The starting design is a 71-residue minibinder that rests a loop and its second helix against a PadR family transcriptional regulator from Micromonospora. All structures and effects on binding described here come from computer modelling, not from measurement.

Target sequence: MDLSEQTFLILSALADQPRHGYAVVREVDQMTDGRIRLRAGTLYGALDRLVAQGLIAPDHDEVEKGRLRRFYKLTDAGADAIRAESQRMAGAVRLAEERLSKRAARNTPRLGTTG

Starting design: GIEVDLDDFDLDLLTRRSRRRFKREVRRLERRYRREAAAAGASASVEAELLEALKAEAWPLYFELYWRDRQ

Backbone model:
Amino acid sequence: MDLSEQTFLILSALADQPRHGYAVVREVDQMTDGRIRLRAGTLYGALDRLVAQGLIAPDHDEVEKGRLRRFYKLTDAGADAIRAESQRMAGAVRLAEERLSKRAARNTPRLGTTG
Amino acid sequence: GIEVDLDDFDLDLLTRRSRRRFKREVRRLERRYRREAAAAGASASVEAELLEALKAEAWPLYFELYWRDRQ
């Protein structure tokens, strides 16, 4: 199953512990150094869809200052989805790095050493 | 400052009624947290902490309205 970058990061933010929605947004922001800032509707729509797909589940709710905070957890199926996508990404990264190394070798003289 | 960036919220996914309520309640929260910052001496670290508290309150408010609209 191919996961969008956004979905992969949301699931990853739930991989180590249950989190509520704003906490997921903060984790994704930190993971990407600010490149991805999830908007609230996008986040909650994605969470609803991921629950319906069985990749995450509600864990518990807290009420703070009269407001409901719903915590989500990664399911075993969600963990399997992340693992599969990570393996695909790792393969693509290895290919890219190998090709860039060959490019650098062709463009950079190796004659600076006696070896 | 202590201000919610409304661009962080997809307000178009709320009904017109919920969108108006969200904006109104967020402005009320902003005023409350600004008063708290002023009372606490308004240092940069205090404002940063209170801004995070404000956001932590605004996101569940959006969730509540989002969920209610879908009932």
């Amino acid at each position: 199953m191919d996961l969008s970058e956004q979905t992969f990061l949301i699931l990853s933010a739930l991989a180590d512990q249950p989190r509520h929605g704003y906490a997921v947004v903060r984790e994704v922001d930190q993971m990407t150094d600010g490149r991805i800032r999830l908007r609230a509707g996008t986040l909650y729509g994605a969470l609803d869809r991921l629950v319906a797909q069985g990749l995450i589940a509600p864990d518990h709710d807290e009420v703070e200052k009269g407001r409901l905070r719903r915590f989500y957890k990664l399911t075993d199926a969600g963990a399997d989805a992340i693992r599969a996508e990570s393996q695909r990404m790792a393969g693509a990264v290895r290919l890219a790095e190998e090709r860039l190394s060959k490019r650098a070798a062709r463009n950079t003289p190796r004659l600076g050493t006696t070896g | 400052g202590i201000e919610v960036d409304l661009d962080d919220f997809d307000l178009d996914l709320l009904t017109r009624r919920s969108r108006r309520r969200f904006k109104r309640e967020v402005r009320r929260l902003e005023r409350r947290y600004r008063r708290e910052a002023a009372a606490a001496g308004a240092s940069a670290s205090v404002e940063a902490e209170l801004l995070e508290a404000l956001k932590a309150e605004a996101w569940p408010l959006y969730f509540e309205l989002y969920w209610r609209d879908r009932q």

The binder's loop, from Asp7 to Leu13, runs along target residues Arg37 to Thr42, with Asp8 and Asp10 forming salt bridges to the target's Arg37 and Arg39. On the second helix, the binder's Trp59 lies against target Tyr22, Val25, Arg39, Ala40, Leu43 and Tyr44. The binder's Tyr62, Phe63 and Tyr66 also gather around target Tyr44. The starting design is the first running best, and all mutations are in the binder.

Trial 1 puts aspartate in place of Ala56 and isoleucine in place of Trp59. The modelled interface deteriorates sharply. Ala56 had touched target Tyr22 and hydrogen-bonded through its backbone to target Arg69, while Trp59 covered a broad, largely nonpolar patch. The variant has no reliable placement on the target, so the effects of the added charge and the lost ring cannot be separated.

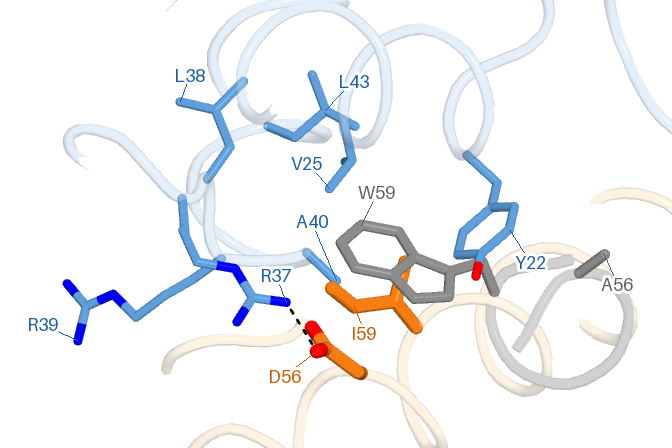
Aspartate at 56 and isoleucine at 59 near target Tyr22, Val25 and Leu43, with old side chains gray, new ones orange and target residues blue. The close-ups each come from a single predicted structure, whose polar contacts are dashed; some don't hold up in repeat predictions, and the text doesn't count them.

Trial 2, with glutamate in place of Phe9, is predicted to be strongly deleterious. The phenyl ring had rested on target Ala40, and without it the model finds no convincing complex. A carboxylate is probably a poor partner for that small nonpolar side chain.

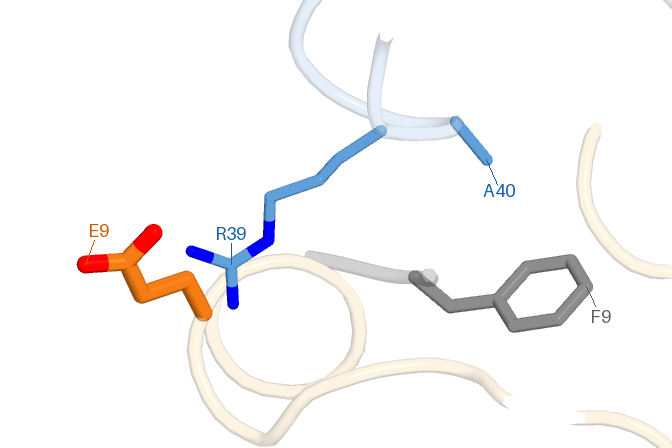
Glutamate at 9 near target Arg39 and Ala40, with the variant laid onto the earlier design's pose.

Trial 3 combines glutamate in place of Asp5 with tryptophan in place of Tyr33, and the calculation disfavors it. Neither acid at position 5 keeps a steady hold on the target. Tyr33, on the first helix, had hydrogen-bonded to target Lys65, which the tryptophan only grazes. Losing the hydroxyl is a plausible cause, though it is not tested alone.

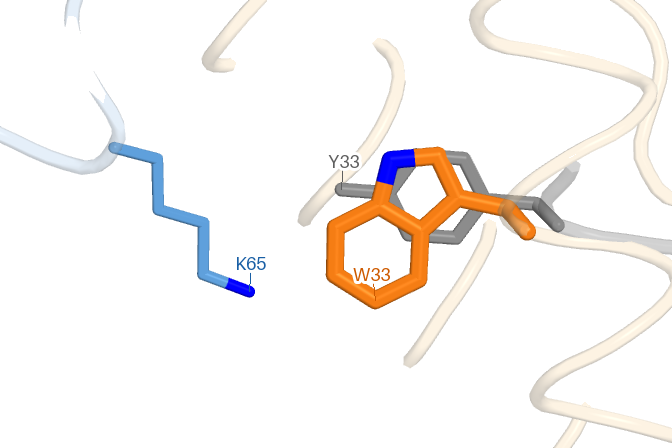
Tryptophan at 33 beside target Lys65.

In trial 4, phenylalanine in place of Lys55 and isoleucine in place of Trp59 give a design predicted to bind much more weakly. Lys55 had lain against target Tyr22, and the new contacts are unreadable because the placement is uncertain. Suspicion falls on Ile59, which is shared with trial 1.

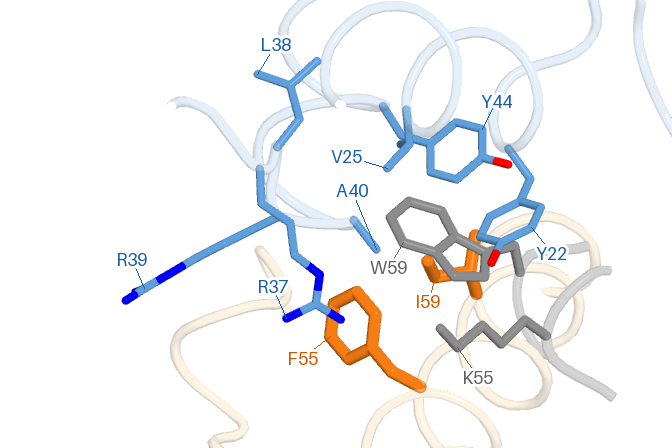
Phenylalanine at 55 and isoleucine at 59 near target Tyr22, Val25 and Tyr44.

Trial 5 has valine in place of Trp59 and tryptophan in place of Phe63. This pair is heavily disfavored by the calculation. Phe63 had contacted target Tyr44 and Arg70, and the variant settles into no trustworthy pose. A larger ring at 63 apparently cannot compensate for a small side chain at 59, and it may add crowding of its own.

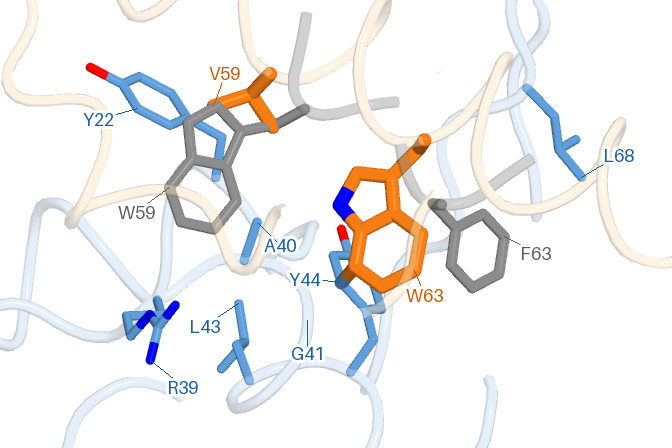
Valine at 59 and tryptophan at 63 near target Tyr22, Leu43 and Tyr44.

Trial 6 uses aspartate in place of Ala56 and phenylalanine in place of Trp59. The modelled interface improves, and this becomes the running best. Asp56 stays against target Tyr22, adds a hydrogen bond to target His20 and forms a salt bridge with target Arg69, where alanine offered only a backbone bond. Phe59 still covers target Tyr22, Val25, Ala40 and Leu43 and keeps the backbone hydrogen bond to Tyr44.

The gain belongs to the pair. However, this variant differs from that of trial 1 only at 59, so with Asp56 present the calculation clearly prefers phenylalanine to isoleucine.

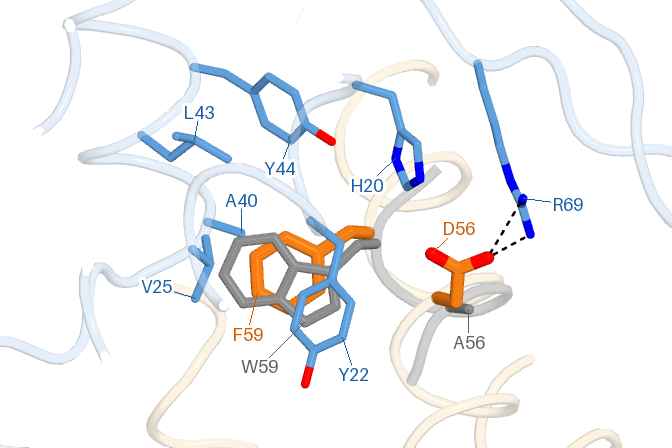
Aspartate at 56 and phenylalanine at 59 among target His20, Tyr22, Val25, Leu43, Tyr44 and Arg69.

Trial 7 introduces lysine in place of Asp5 and alanine in place of Phe9. Predicted binding is far weaker. Asp5 had been brushing target Arg37 and Phe9 sitting on target Ala40, but no dependable pose remains. Lysine might repel the arginine, though trial 2 suggests that losing the ring could be enough.

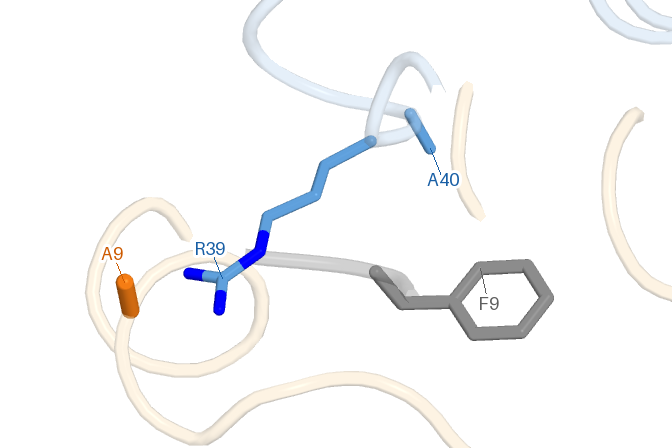
Alanine at 9 near target Arg39 and Ala40, with the variant laid onto the earlier design's pose.

With proline in place of Glu57, trial 8 is predicted to be severely deleterious. Glu57 had leaned on target Lys65, and the model can no longer dock the binder with confidence. Proline removes both the charge and a backbone hydrogen-bond donor, and may distort the helix between Asp56 and Phe59.

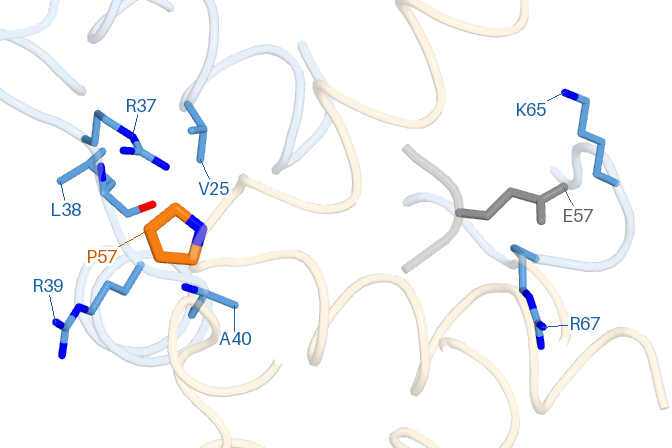
Proline at 57 with target Lys65 and Arg67, the variant laid onto the earlier design's pose.

Trial 9 places valine in place of Phe59, and the modelled interface deteriorates greatly. The ring had spanned target Tyr22, Val25, Ala40 and Leu43, whereas the valine variant has no well-defined pose. This single mutation suggests that being nonpolar is not enough here, since the side chain also needs reach.

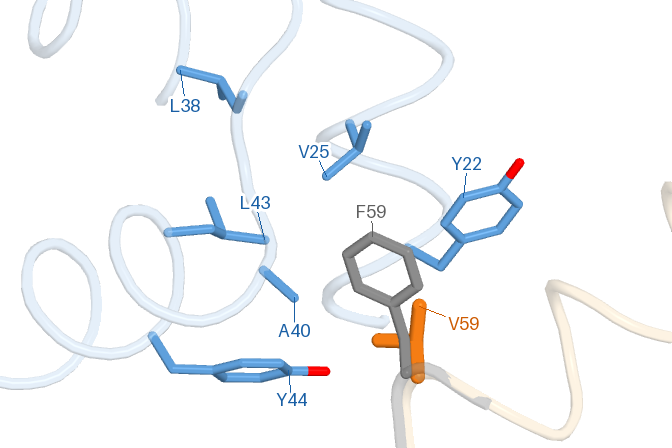
Valine at 59 near target Tyr22, Val25, Ala40 and Leu43.

Serine in place of Asp5, in trial 10, is predicted to be neutral. The aspartate's glancing contact with target Arg37 disappears, and serine makes no lasting contact. This position seems peripheral, and the running best keeps Asp5.

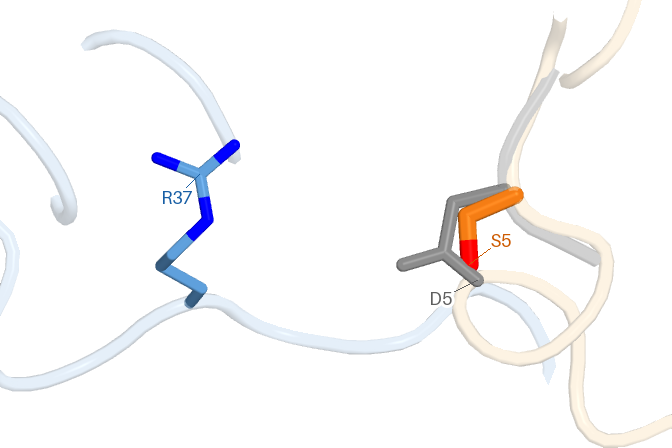
Serine at 5 near target Arg37.

Trial 11 brings glycine in place of Phe63 and arginine in place of Trp67. The calculation favors the pair, and both mutations enter the running best. Phe63 had rested on target Tyr44, which glycine scarcely reaches. Trp67 had no stable contact, and the binder's new Arg67 lies near the like-charged target Arg70. These contacts do not explain the gain, and neither mutation can be credited alone.

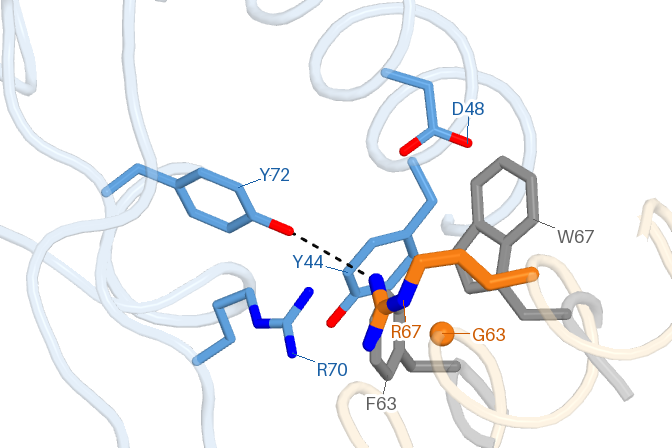
Glycine at 63 and arginine at 67 near target Tyr44, Asp48, Arg70 and Tyr72.

Trial 12 pairs phenylalanine in place of Tyr62 with histidine in place of Tyr66. It is predicted to bind far more weakly. Phe62 retains the tyrosine's contacts with target Ala40, Gly41 and Tyr44. His66, however, only skims target Tyr44, where Tyr66 had covered both Tyr44 and Gly45, and the binder's Asp56 slips off target Tyr22. The smaller, more polar ring at 66 is the likelier cause, but the missing hydroxyl at 62 may also matter.

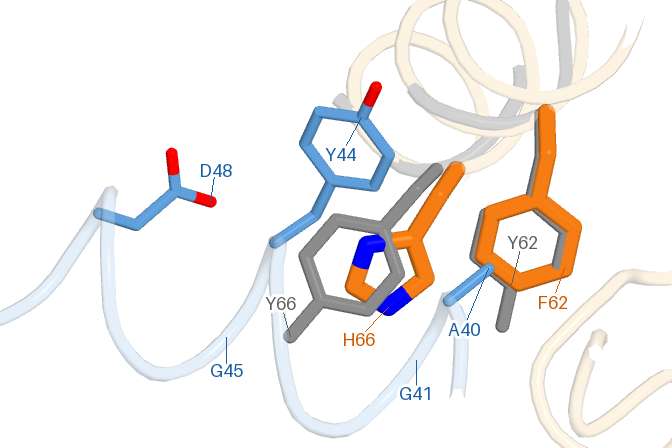
Phenylalanine at 62 and histidine at 66 near target Ala40, Gly41, Tyr44 and Gly45.

In trial 13, glutamate in place of Asp8 and glutamine in place of Tyr62 are strongly disfavored. Asp8 had formed a salt bridge with target Arg37 and a backbone-to-backbone hydrogen bond with target Ala40, and no credible pose survives. Glutamate preserves the charge, so the loss of Tyr62's ring from target Ala40, Gly41 and Tyr44 seems the greater disruption.

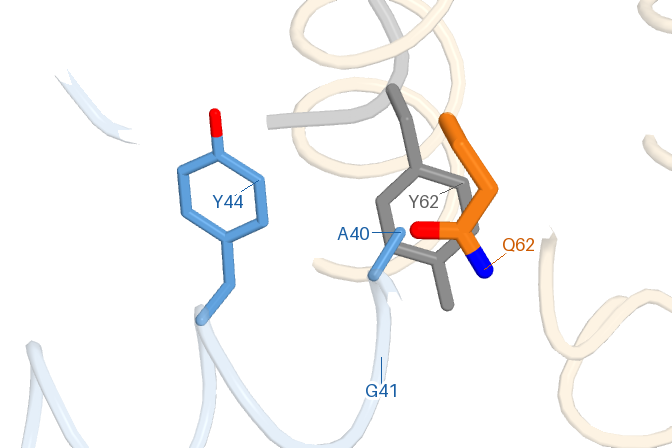
Glutamine at 62 near target Ala40, Gly41 and Tyr44.

Trial 14 sets phenylalanine in place of Leu13 and arginine in place of Tyr62. The modelled interface deteriorates drastically. Both original residues had touched target Gly41, and the variant's placement is too uncertain to read. Glycine leaves the helix backbone exposed, a surface that a bulkier residue at 13 or a flexible, charged one at 62 may fit badly.

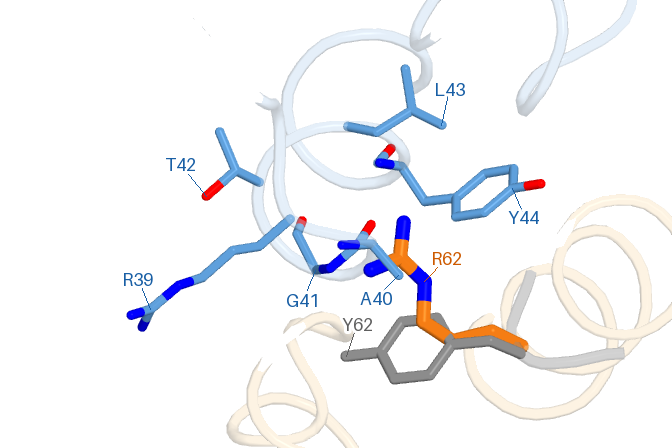
Arginine at 62 near target Ala40, Gly41 and Tyr44, with the variant laid onto the earlier design's pose.

Trial 15, with serine in place of Pro60, is predicted to be beneficial and becomes the running best. Proline had touched target Arg69, whereas serine lies against target Arg67. The binder's Leu61 now also meets that arginine and Asp56 settles against target His20, while the binder's Glu25 loses its salt bridge to target Arg67. Restoring a backbone hydrogen-bond donor may let the helix seat more comfortably.

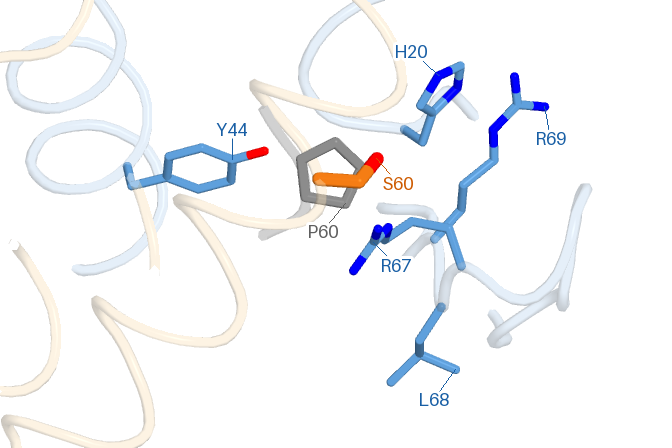
Serine at 60 near target His20, Arg67 and Arg69.

Trial 16 tries methionine in place of Lys55, and the modelled interface is essentially unchanged. Both side chains lie against target Tyr22, which suggests that the long nonpolar stem matters more than the charged tip. Lys55 is retained.

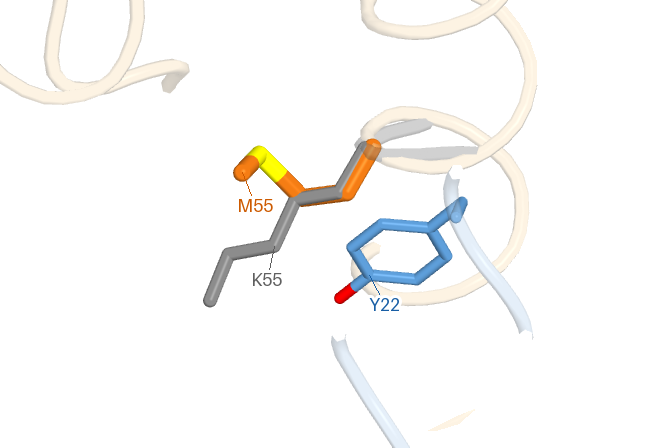
Methionine at 55 beside target Tyr22.

With isoleucine in place of Phe59, the design in trial 17 is predicted to bind more weakly. Ile59 touches target Tyr22, Ala40 and Tyr44 and keeps the backbone hydrogen bond, but no longer reaches Val25 or Leu43. The binder's Glu57 also loses its salt bridge to target Arg67. This background holds a pose with isoleucine, yet the branched side chain appears to fill the site less well than a ring.

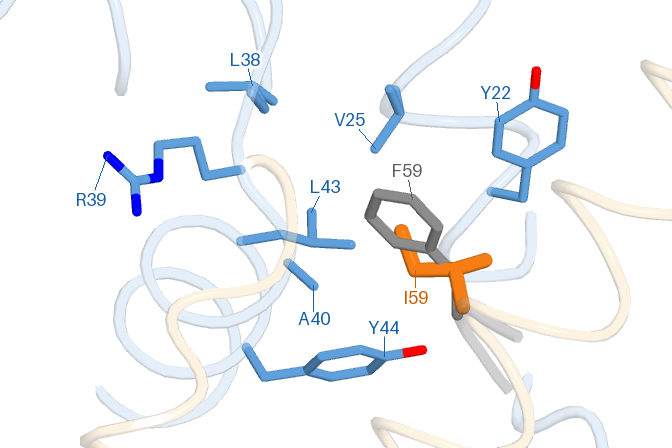
Isoleucine at 59 among target Tyr22, Val25, Ala40, Leu43 and Tyr44.

Trial 18 has tyrosine in place of Glu52, a mutation the calculation disfavors. Glu52 had both touched and hydrogen-bonded to target Tyr22. The tyrosine contacts target Tyr22 and Arg26 but lacks that bond, and the salt bridge from the binder's Glu57 to target Arg67 is lost. The extra contact apparently does not repay the missing polar interactions.

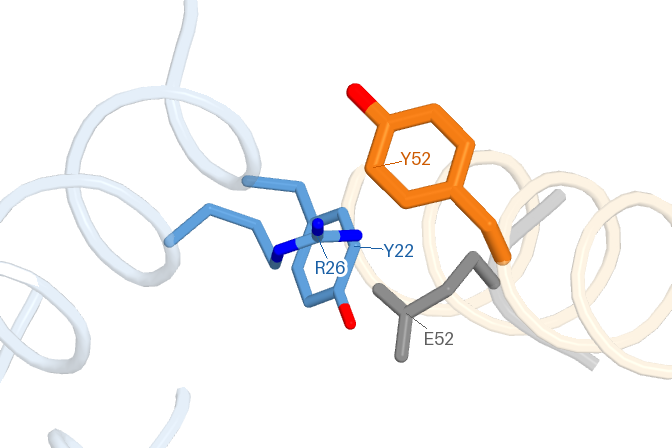
Tyrosine at 52 beside target Tyr22 and Arg26.

Trial 19 combines alanine in place of Asp7 with isoleucine in place of Phe59, and is predicted to be deleterious. Ala7 preserves the hydrogen bond to target Arg39, which is made through the backbone. Ile59 contacts target Tyr22 and Tyr44 but loses Val25, Ala40 and Leu43. Given trial 17, the isoleucine could account for the decline.

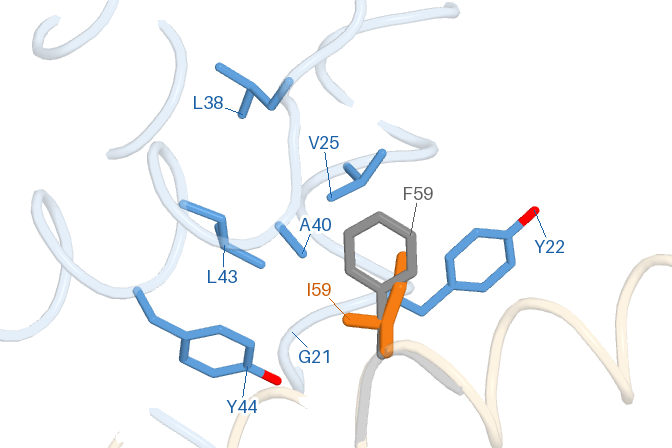
Isoleucine at 59 near target Tyr22, Val25, Leu43 and Tyr44.

The best design overall is that of trial 15, which carries Asp56, Phe59, Ser60, Gly63 and Arg67. Its interface is modelled with confidence and is greatly improved over the start.

Final design: GIEVDLDDFDLDLLTRRSRRRFKREVRRLERRYRREAAAAGASASVEAELLEALKDEAFSLYGELYRRDRQ

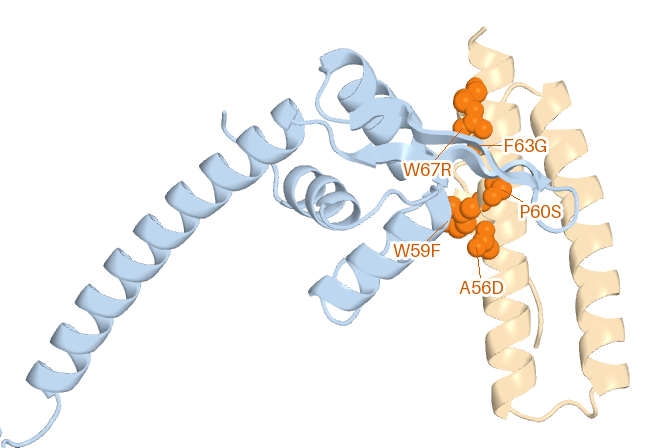
The whole final complex, with the target pale blue, the binder pale orange and side chains that differ from the start as orange spheres.

For this target, the predictions favor aromatic rings over the patch around target Tyr22, Ala40, Gly41 and Tyr44. Binder position 59 does well with phenylalanine, which reaches target Val25 and Leu43, and poorly with valine or isoleucine. Phe9 is best kept, as are Tyr62 and Tyr66, although those tyrosines were changed only in paired mutations.

Around these rings, the favored design presents acids to the target's basic and polar groups: Asp10 to Arg39, Glu52 to Tyr22, Asp56 to His20 and Arg69, and Glu57 to Arg67. The binder's loop adds backbone hydrogen bonds to target Arg39 and Ala40. Binder positions 5 and 55 tolerate serine and methionine, respectively, and Gly63 with Arg67 is favored as a pair for reasons that remain unclear. The predictions argue against proline at 57 or 60, against small or polar replacements for the rings at 9, 59, 62 and 66, and against trading a hydrogen bond for bulk at the edge of the interface.